# Mutations in a nanobody directed at the MVP1 PX domain

The target was the PX domain of sorting nexin MVP1 from *Candida albicans*.

Target sequence: GIDLIKIKEVPEKEGIIFKHINYMITHDLKIGGTSSGTKKVIRRYSDFVWLMEYLLEKYPFRVIPGLPPKKFTGASPDSQFLQRRRRGLHRFLNQLIKHPILSQEPIVQSFLTVPTDLT

Starting nanobody (VHH), numbered sequentially along the chain: QLQLVESGGGLVQPGGSLRLSCAASGFRMRIHLMAWVRQPHGKGLEYIATILERLGIIWYSDSVKGRFTISRDNAKNTLYLQMNSLKPEDTAMYYCAKTELLGGLGIKIDYKGQGTQVTVSS

Folding the sequences together gives this model.
Amino acid sequence: GIDLIKIKEVPEKEGIIFKHINYMITHDLKIGGTSSGTKKVIRRYSDFVWLMEYLLEKYPFRVIPGLPPKKFTGASPDSQFLQRRRRGLHRFLNQLIKHPILSQEPIVQSFLTVPTDLT
Amino acid sequence: QLQLVESGGGLVQPGGSLRLSCAASGFRMRIHLMAWVRQPHGKGLEYIATILERLGIIWYSDSVKGRFTISRDNAKNTLYLQMNSLKPEDTAMYYCAKTELLGGLGIKIDYKGQGTQVTVSS
């Protein structure tokens, strides 16, 4: 089908207790009634984990889309790992927004629209 | 078994401060939208503060904005309300609530504790 969401890696510079990869999510979805136009939000891998945990708790008898694996090494991830993670996160969100029930969940809609404070 | 246990209420003079606590058990507070609501004697419930810091959501009603601060310690599974510059009109039973987002920015209470009384009087 149509690709409704774009995800782009945005490296975070040092200045927080630990370094991580940010993901810019860009979409034109109609969410929150009259809203239109391109929306951009910044999320981290742990934000996706939080969303999946929320959905698993609320919908214990539905198949919730899976997330790409979390890397446990201490080394910097290579470009292939980052590409696979980004693709997995992209697949996760696309499956959610195409799902007839999960796409209507207010927390999923907020995940895609509420600006993130990365402090 | 879900439990929310509020504490820290009491009698305080106008202008004073109190810190309310809410210990949660039976669920992980960190993944949910949590709220403080209050009920003055003989009146309805008023939502006064909400928090879901994962999405950057912190909200206060106009009646308490600038005077009250909601926070939580996810490691202790505990929600807090710091109340400063207390007024007699803040006198109420204060409840900790596990809440859920509704469409159109609404929220609803899933669970509410037994409450803790705050009385602001000379």

All structures and outcomes were computed from models of the binding interface, not measured.

## Step 1: L52W

Binder Leu52, which rested against target Trp50, was replaced with tryptophan. The result was predicted to be a much worse binder than the starting design, which remained the template. The mutant could not be placed reliably on the target; a bulky indole may not have fitted beside Trp50.

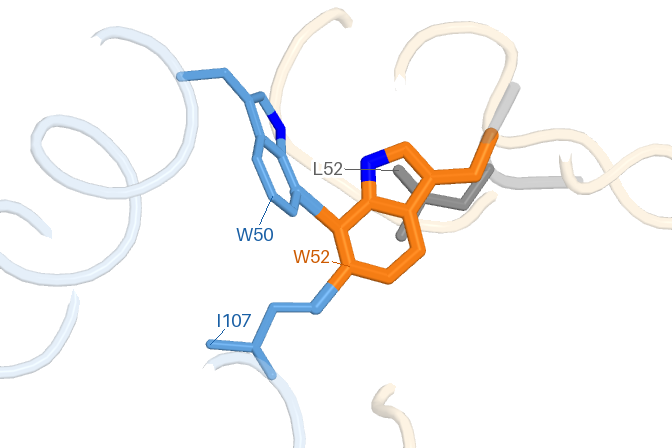
L52W near target Trp50 and Ile107, with the old side chain in gray, the new one in orange and target residues in blue. In every panel, a dashed line is a polar contact in that particular model; the text counts only contacts that most of the models share.

## Step 2: L101M

Binder Leu101, in contact with target Pro106, became methionine. Predicted binding held steady, and the template was unchanged. Methionine reached both Pro106 and Ile107 of the target, but its greater flexibility may have offset the added contact.

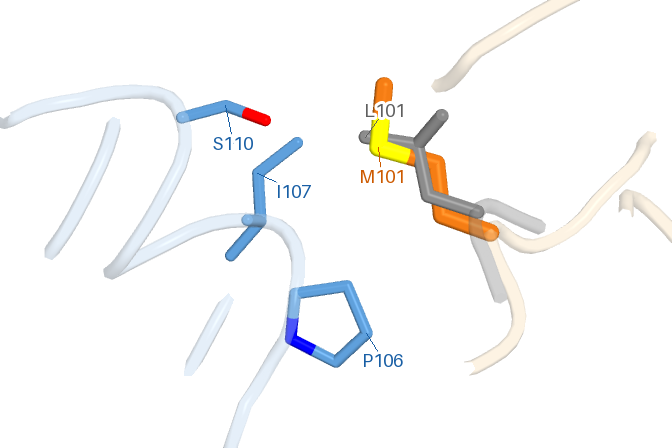
L101M with target Pro106, Ile107 and Ser110.

## Step 3: L101I

The same binder leucine, beside target Pro106, was changed to isoleucine. With L101I, the nanobody was expected to bind less tightly, so leucine stayed. No dependable binding geometry emerged. Since methionine was tolerated, branching next to the backbone may have been the difficulty.

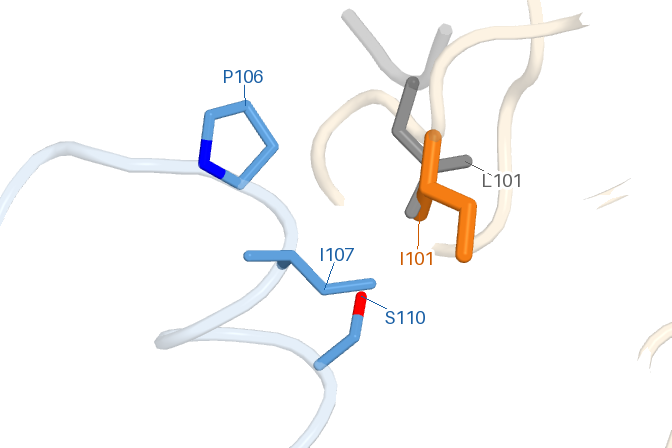
L101I with target Pro106, Ile107 and Ser110.

## Step 4: L55Q

Glutamine replaced binder Leu55, which lay against target Trp50 and Phe111. In predicted binding, the mutant was far inferior to the template and was set aside. Its position on the target was uncertain, but a polar amide would presumably shed water at a cost that these aromatic rings could not repay.

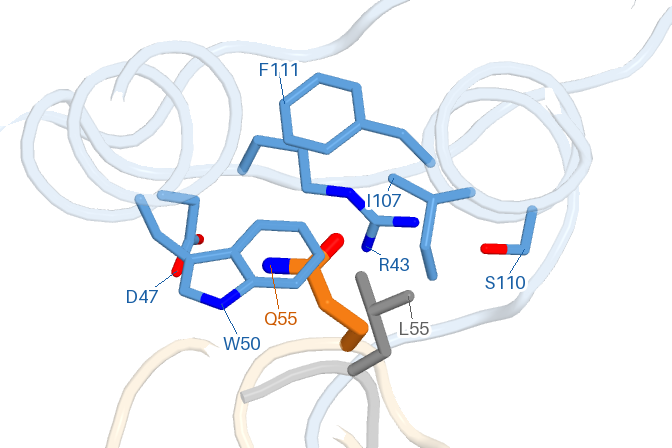
L55Q with target residues including Asp47, Trp50 and Phe111.

## Step 5: G104D

Binder Gly104, which had no consistent target contact, became aspartate. The prediction was probably a worse binder, and glycine was retained. Aspartate only grazed target Gly32, while binder Leu55 gained a backbone hydrogen bond to target Thr116. These contacts did not explain the apparent decline.

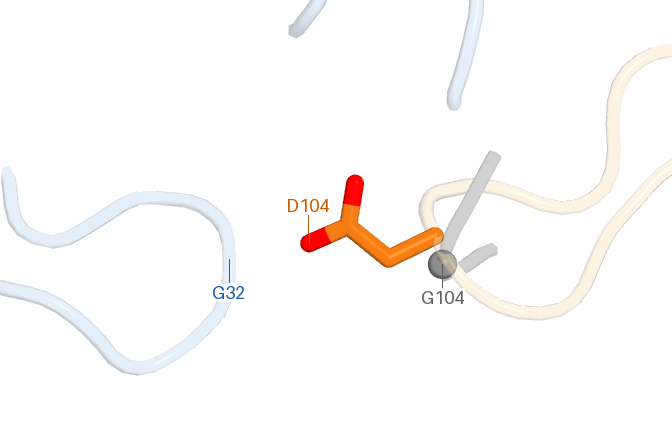
G104D with target Gly32.

## Step 6: L55W

Binder Leu55, the neighbor of target Trp50 and Phe111, was enlarged to tryptophan. Computed binding deteriorated sharply, and the template stood. No trustworthy arrangement of the complex was found. Together with L55Q, this suggested that the site required both a nonpolar side chain and a moderate size.

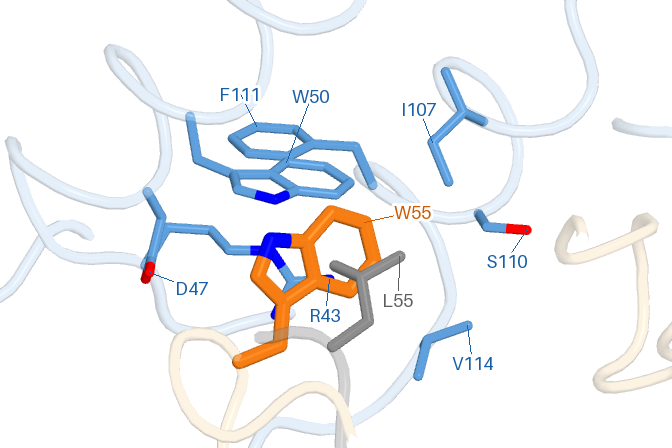
L55W with target residues including Trp50, Phe111 and Val114.

## Step 7: R30Y

Binder Arg30, which formed a salt bridge with target Glu53, was exchanged for tyrosine. With R30Y, the nanobody was expected to bind more tightly, and it became the template.

Tyrosine hydrogen-bonded to Glu53 and laid its ring against target Trp50. Binder Ile31 also gained contact with target Tyr54, while binder Leu101 lost target Pro106. The benefit plausibly came from covering aromatic surface while still offering the glutamate a polar partner.

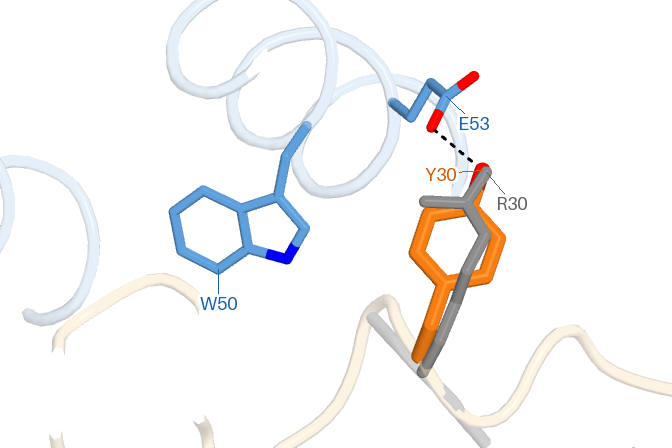
R30Y with target Trp50 and Glu53.

## Step 8: H32A

Binder His32, hydrogen-bonded to target Glu57, was shortened to alanine. The mutant was inferior to the template in modelled binding and was dropped. Alanine made no lasting target contact. Losing the hydrogen bond apparently outweighed the return of binder Leu101 to target Pro106.

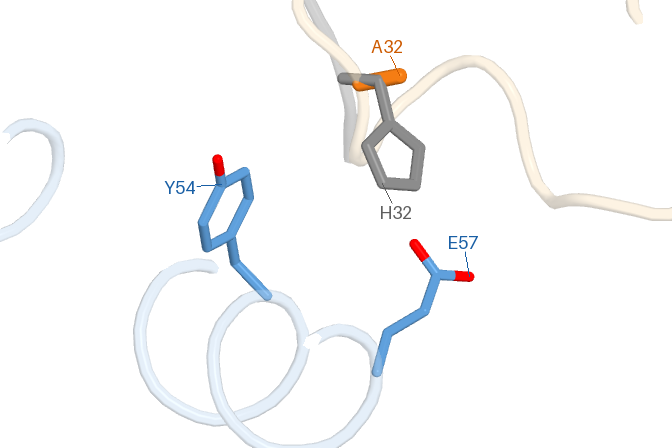
H32A with target Tyr54 and Glu57.

## Step 9: I31L

Binder Ile31, which touched target Tyr54 and made a backbone hydrogen bond to target Trp50, became leucine. This was predicted to be a slightly better binder, so I31L joined R30Y in the template.

Leucine settled against target Trp50, Glu53, Tyr54 and Glu57. The backbone hydrogen bond to Trp50 now came from binder Tyr30, and binder Arg28 lost its salt bridge with Glu53. Moving the side-chain branch outward probably improved the fit along this helix.

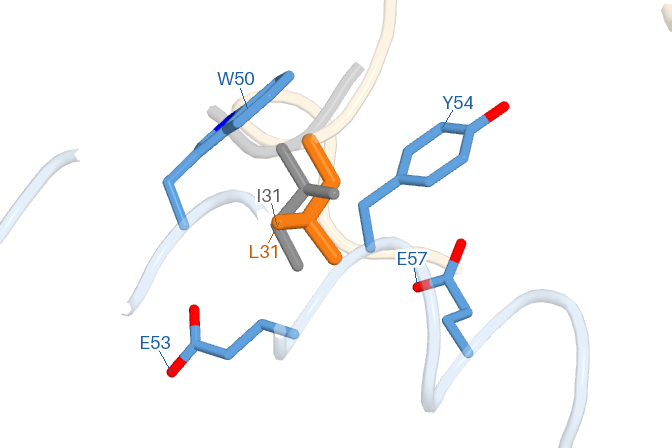
I31L with target Trp50, Glu53, Tyr54 and Glu57.

## Step 10: H32Y

Tyrosine replaced binder His32, the hydrogen-bond partner of target Glu57. Predicted binding held steady, and the template kept histidine.

Tyrosine preserved that bond and added contact with target Tyr54. Binder Arg28 regained its salt bridge with target Glu53, and binder Leu31 gained a backbone hydrogen bond to target Trp50, but binder Arg54 and Leu55 lost packing against target Asp47 and Ile107, respectively. Set beside H32A, this suggested that bonding to Glu57 mattered more than which ring supplied the bond.

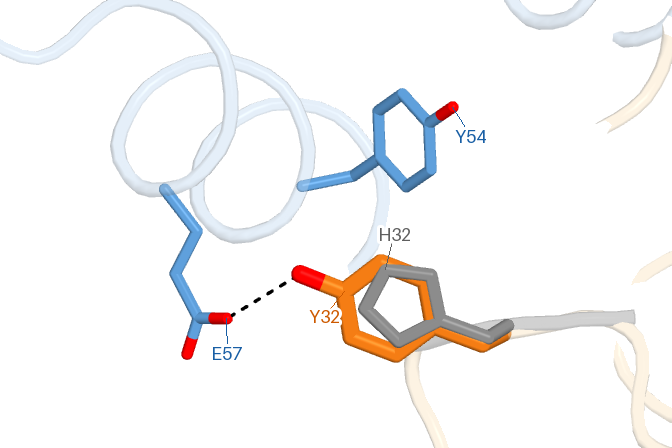
H32Y with target Tyr54 and Glu57.

## Step 11: G103P

Binder Gly103, which only brushed target Pro106, became proline. With G103P, the nanobody was expected to bind about as tightly, and the mutation was not adopted. The two prolines packed together, and binder Leu55 gained contacts with target Thr116 and Leu118. The contacts alone did not explain why no benefit followed.

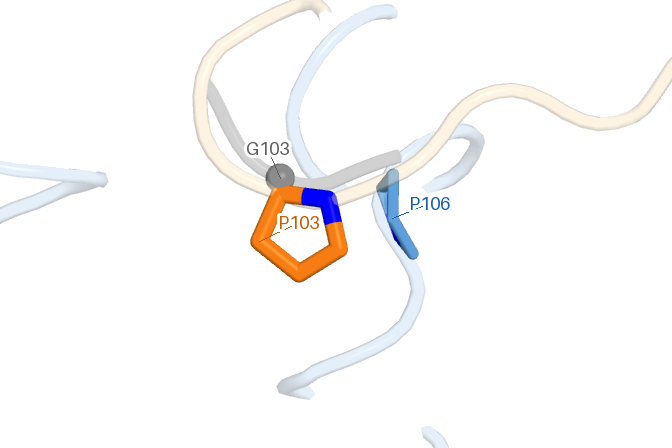
G103P with target Pro106.

## Step 12: R54S

Serine replaced binder Arg54, which hydrogen-bonded to target Ser46, lay against target Asp47 and Trp50, and formed a salt bridge with Asp47. In computed binding, the mutant was on par with the template, which stayed unchanged.

Serine kept only the Trp50 contact. Binder Ile57 reached target Val114 and Leu118, binder Leu31 traded packing against Trp50 for a backbone hydrogen bond, and binder Leu55 lost target Ile107. Arginine's polar interactions therefore seemed dispensable, or were compensated by these shifts.

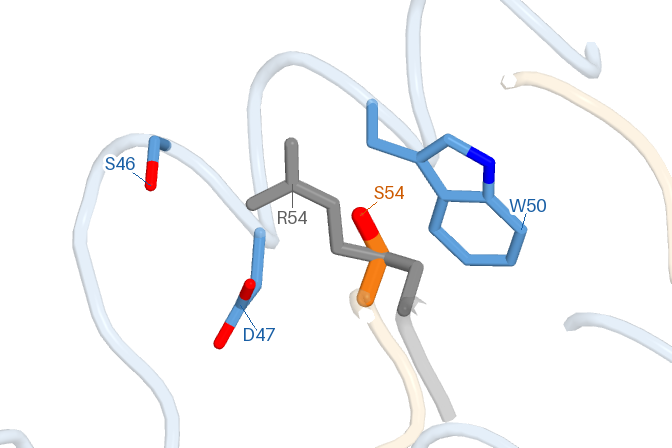
R54S with target Ser46, Asp47 and Trp50.

## Step 13: G103V

Binder Gly103, in marginal contact with target Pro106, was changed to valine. The change was predicted to be neutral and was not carried forward. Valine leaned against Pro106, and binder residues 54 to 56 gained hydrogen bonds involving target Thr116 and Thr119. As with proline, extra packing here appeared to be worth little.

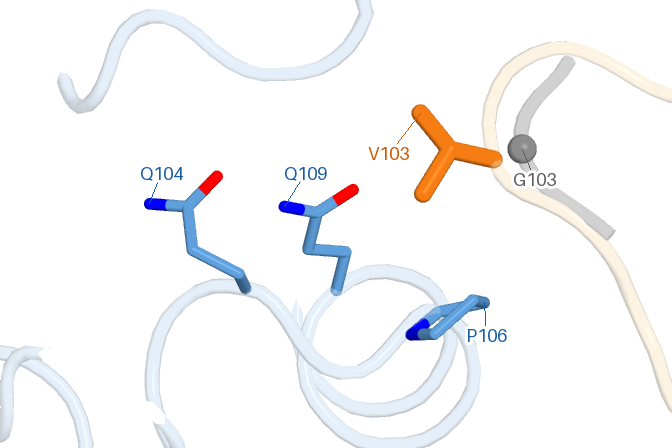
G103V with target Gln104, Pro106 and Gln109.

## Step 14: R54L

Binder Arg54, which engaged target Ser46, Asp47 and Trp50, became leucine. Modelled binding deteriorated greatly, so arginine remained.

Leucine kept only Trp50. Binder Arg28 lost a salt bridge with target Glu57 and binder Leu31 lost target Tyr54, although binder Leu55 gained target Arg43. Serine had given up the same polar bonds at position 54 without penalty, so their loss alone was an insufficient explanation. Leucine may instead have screened Ser46 and Asp47 from water without offering them a partner.

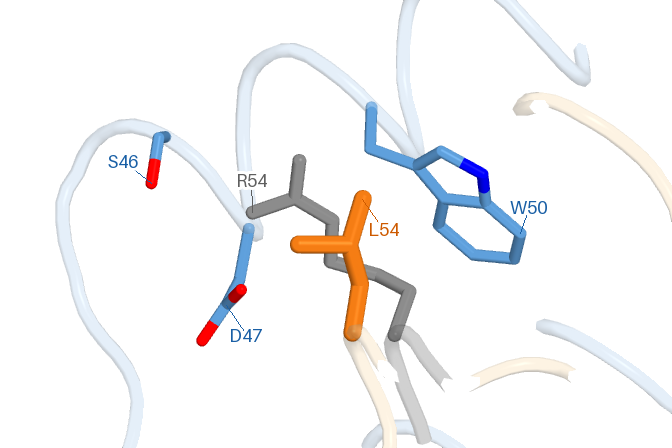
R54L with target Ser46, Asp47 and Trp50.

## Step 15: I57L

Binder Ile57, which had no stable target contact in the template, was replaced with leucine. In predicted binding, the mutant was slightly superior to the template and succeeded it. Leucine reached target Val114, in a loop, and probably extended the nonpolar surface buried by binder Leu55.

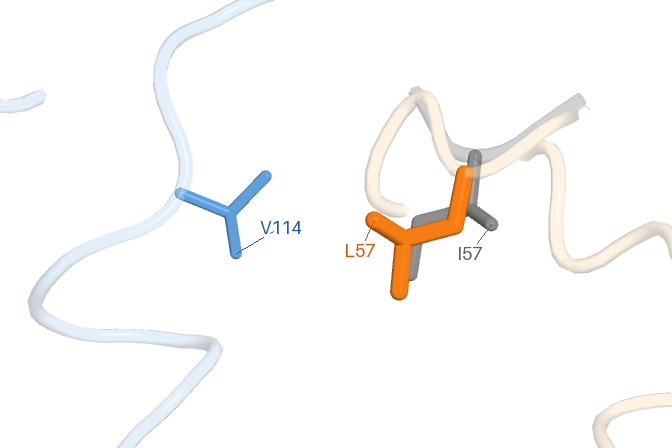
I57L with target Val114.

## R30Y/I31L/I57L and the preferences of the target

The best design overall was R30Y/I31L/I57L. It was predicted to bind far better than the starting nanobody, with moderate confidence in the modelled interface.

Final sequence: QLQLVESGGGLVQPGGSLRLSCAASGFRMYLHLMAWVRQPHGKGLEYIATILERLGLIWYSDSVKGRFTISRDNAKNTLYLQMNSLKPEDTAMYYCAKTELLGGLGIKIDYKGQGTQVTVSS

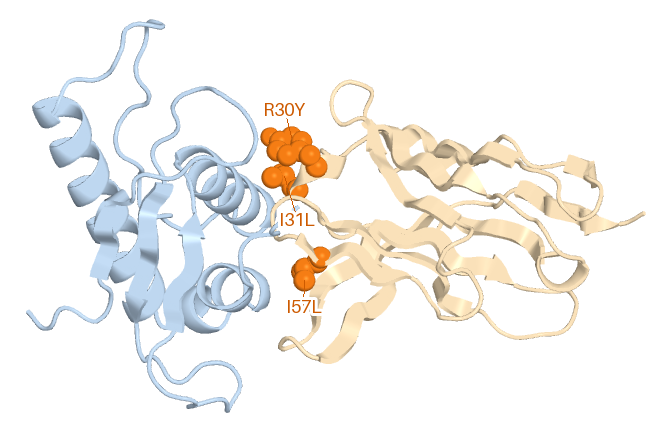
The final complex, with the target in pale blue, the binder in pale orange and the R30Y/I31L/I57L side chains as orange spheres.

The predictions favored a binder that surrounded target Trp50 with close-fitting side chains from positions 30, 31, 52, 54 and 55, while giving nearby acidic residues polar partners. On the binder, position 30 suited tyrosine, which could both pack and hydrogen-bond, and leucine was slightly preferable to isoleucine at 31 and 57. Leucine was also favored at 52 and 55. Position 32 called for a hydrogen-bond partner for target Glu57, either histidine or tyrosine, and position 54 for a polar residue, either arginine or serine. Salt bridges from binder Arg28 and Glu100 to target Glu57 and Lys58, respectively, completed the interface, although neither binder position was varied.

The predictions argued most strongly against tryptophan at binder position 52 or 55, glutamine at 55 and leucine at 54. They also disfavored alanine at 32, isoleucine at 101 and, less certainly, aspartate at 104. Added packing around target Pro106 brought no predicted gain; the clearest benefit came from fitting the target helix that carried Trp50 and Glu53.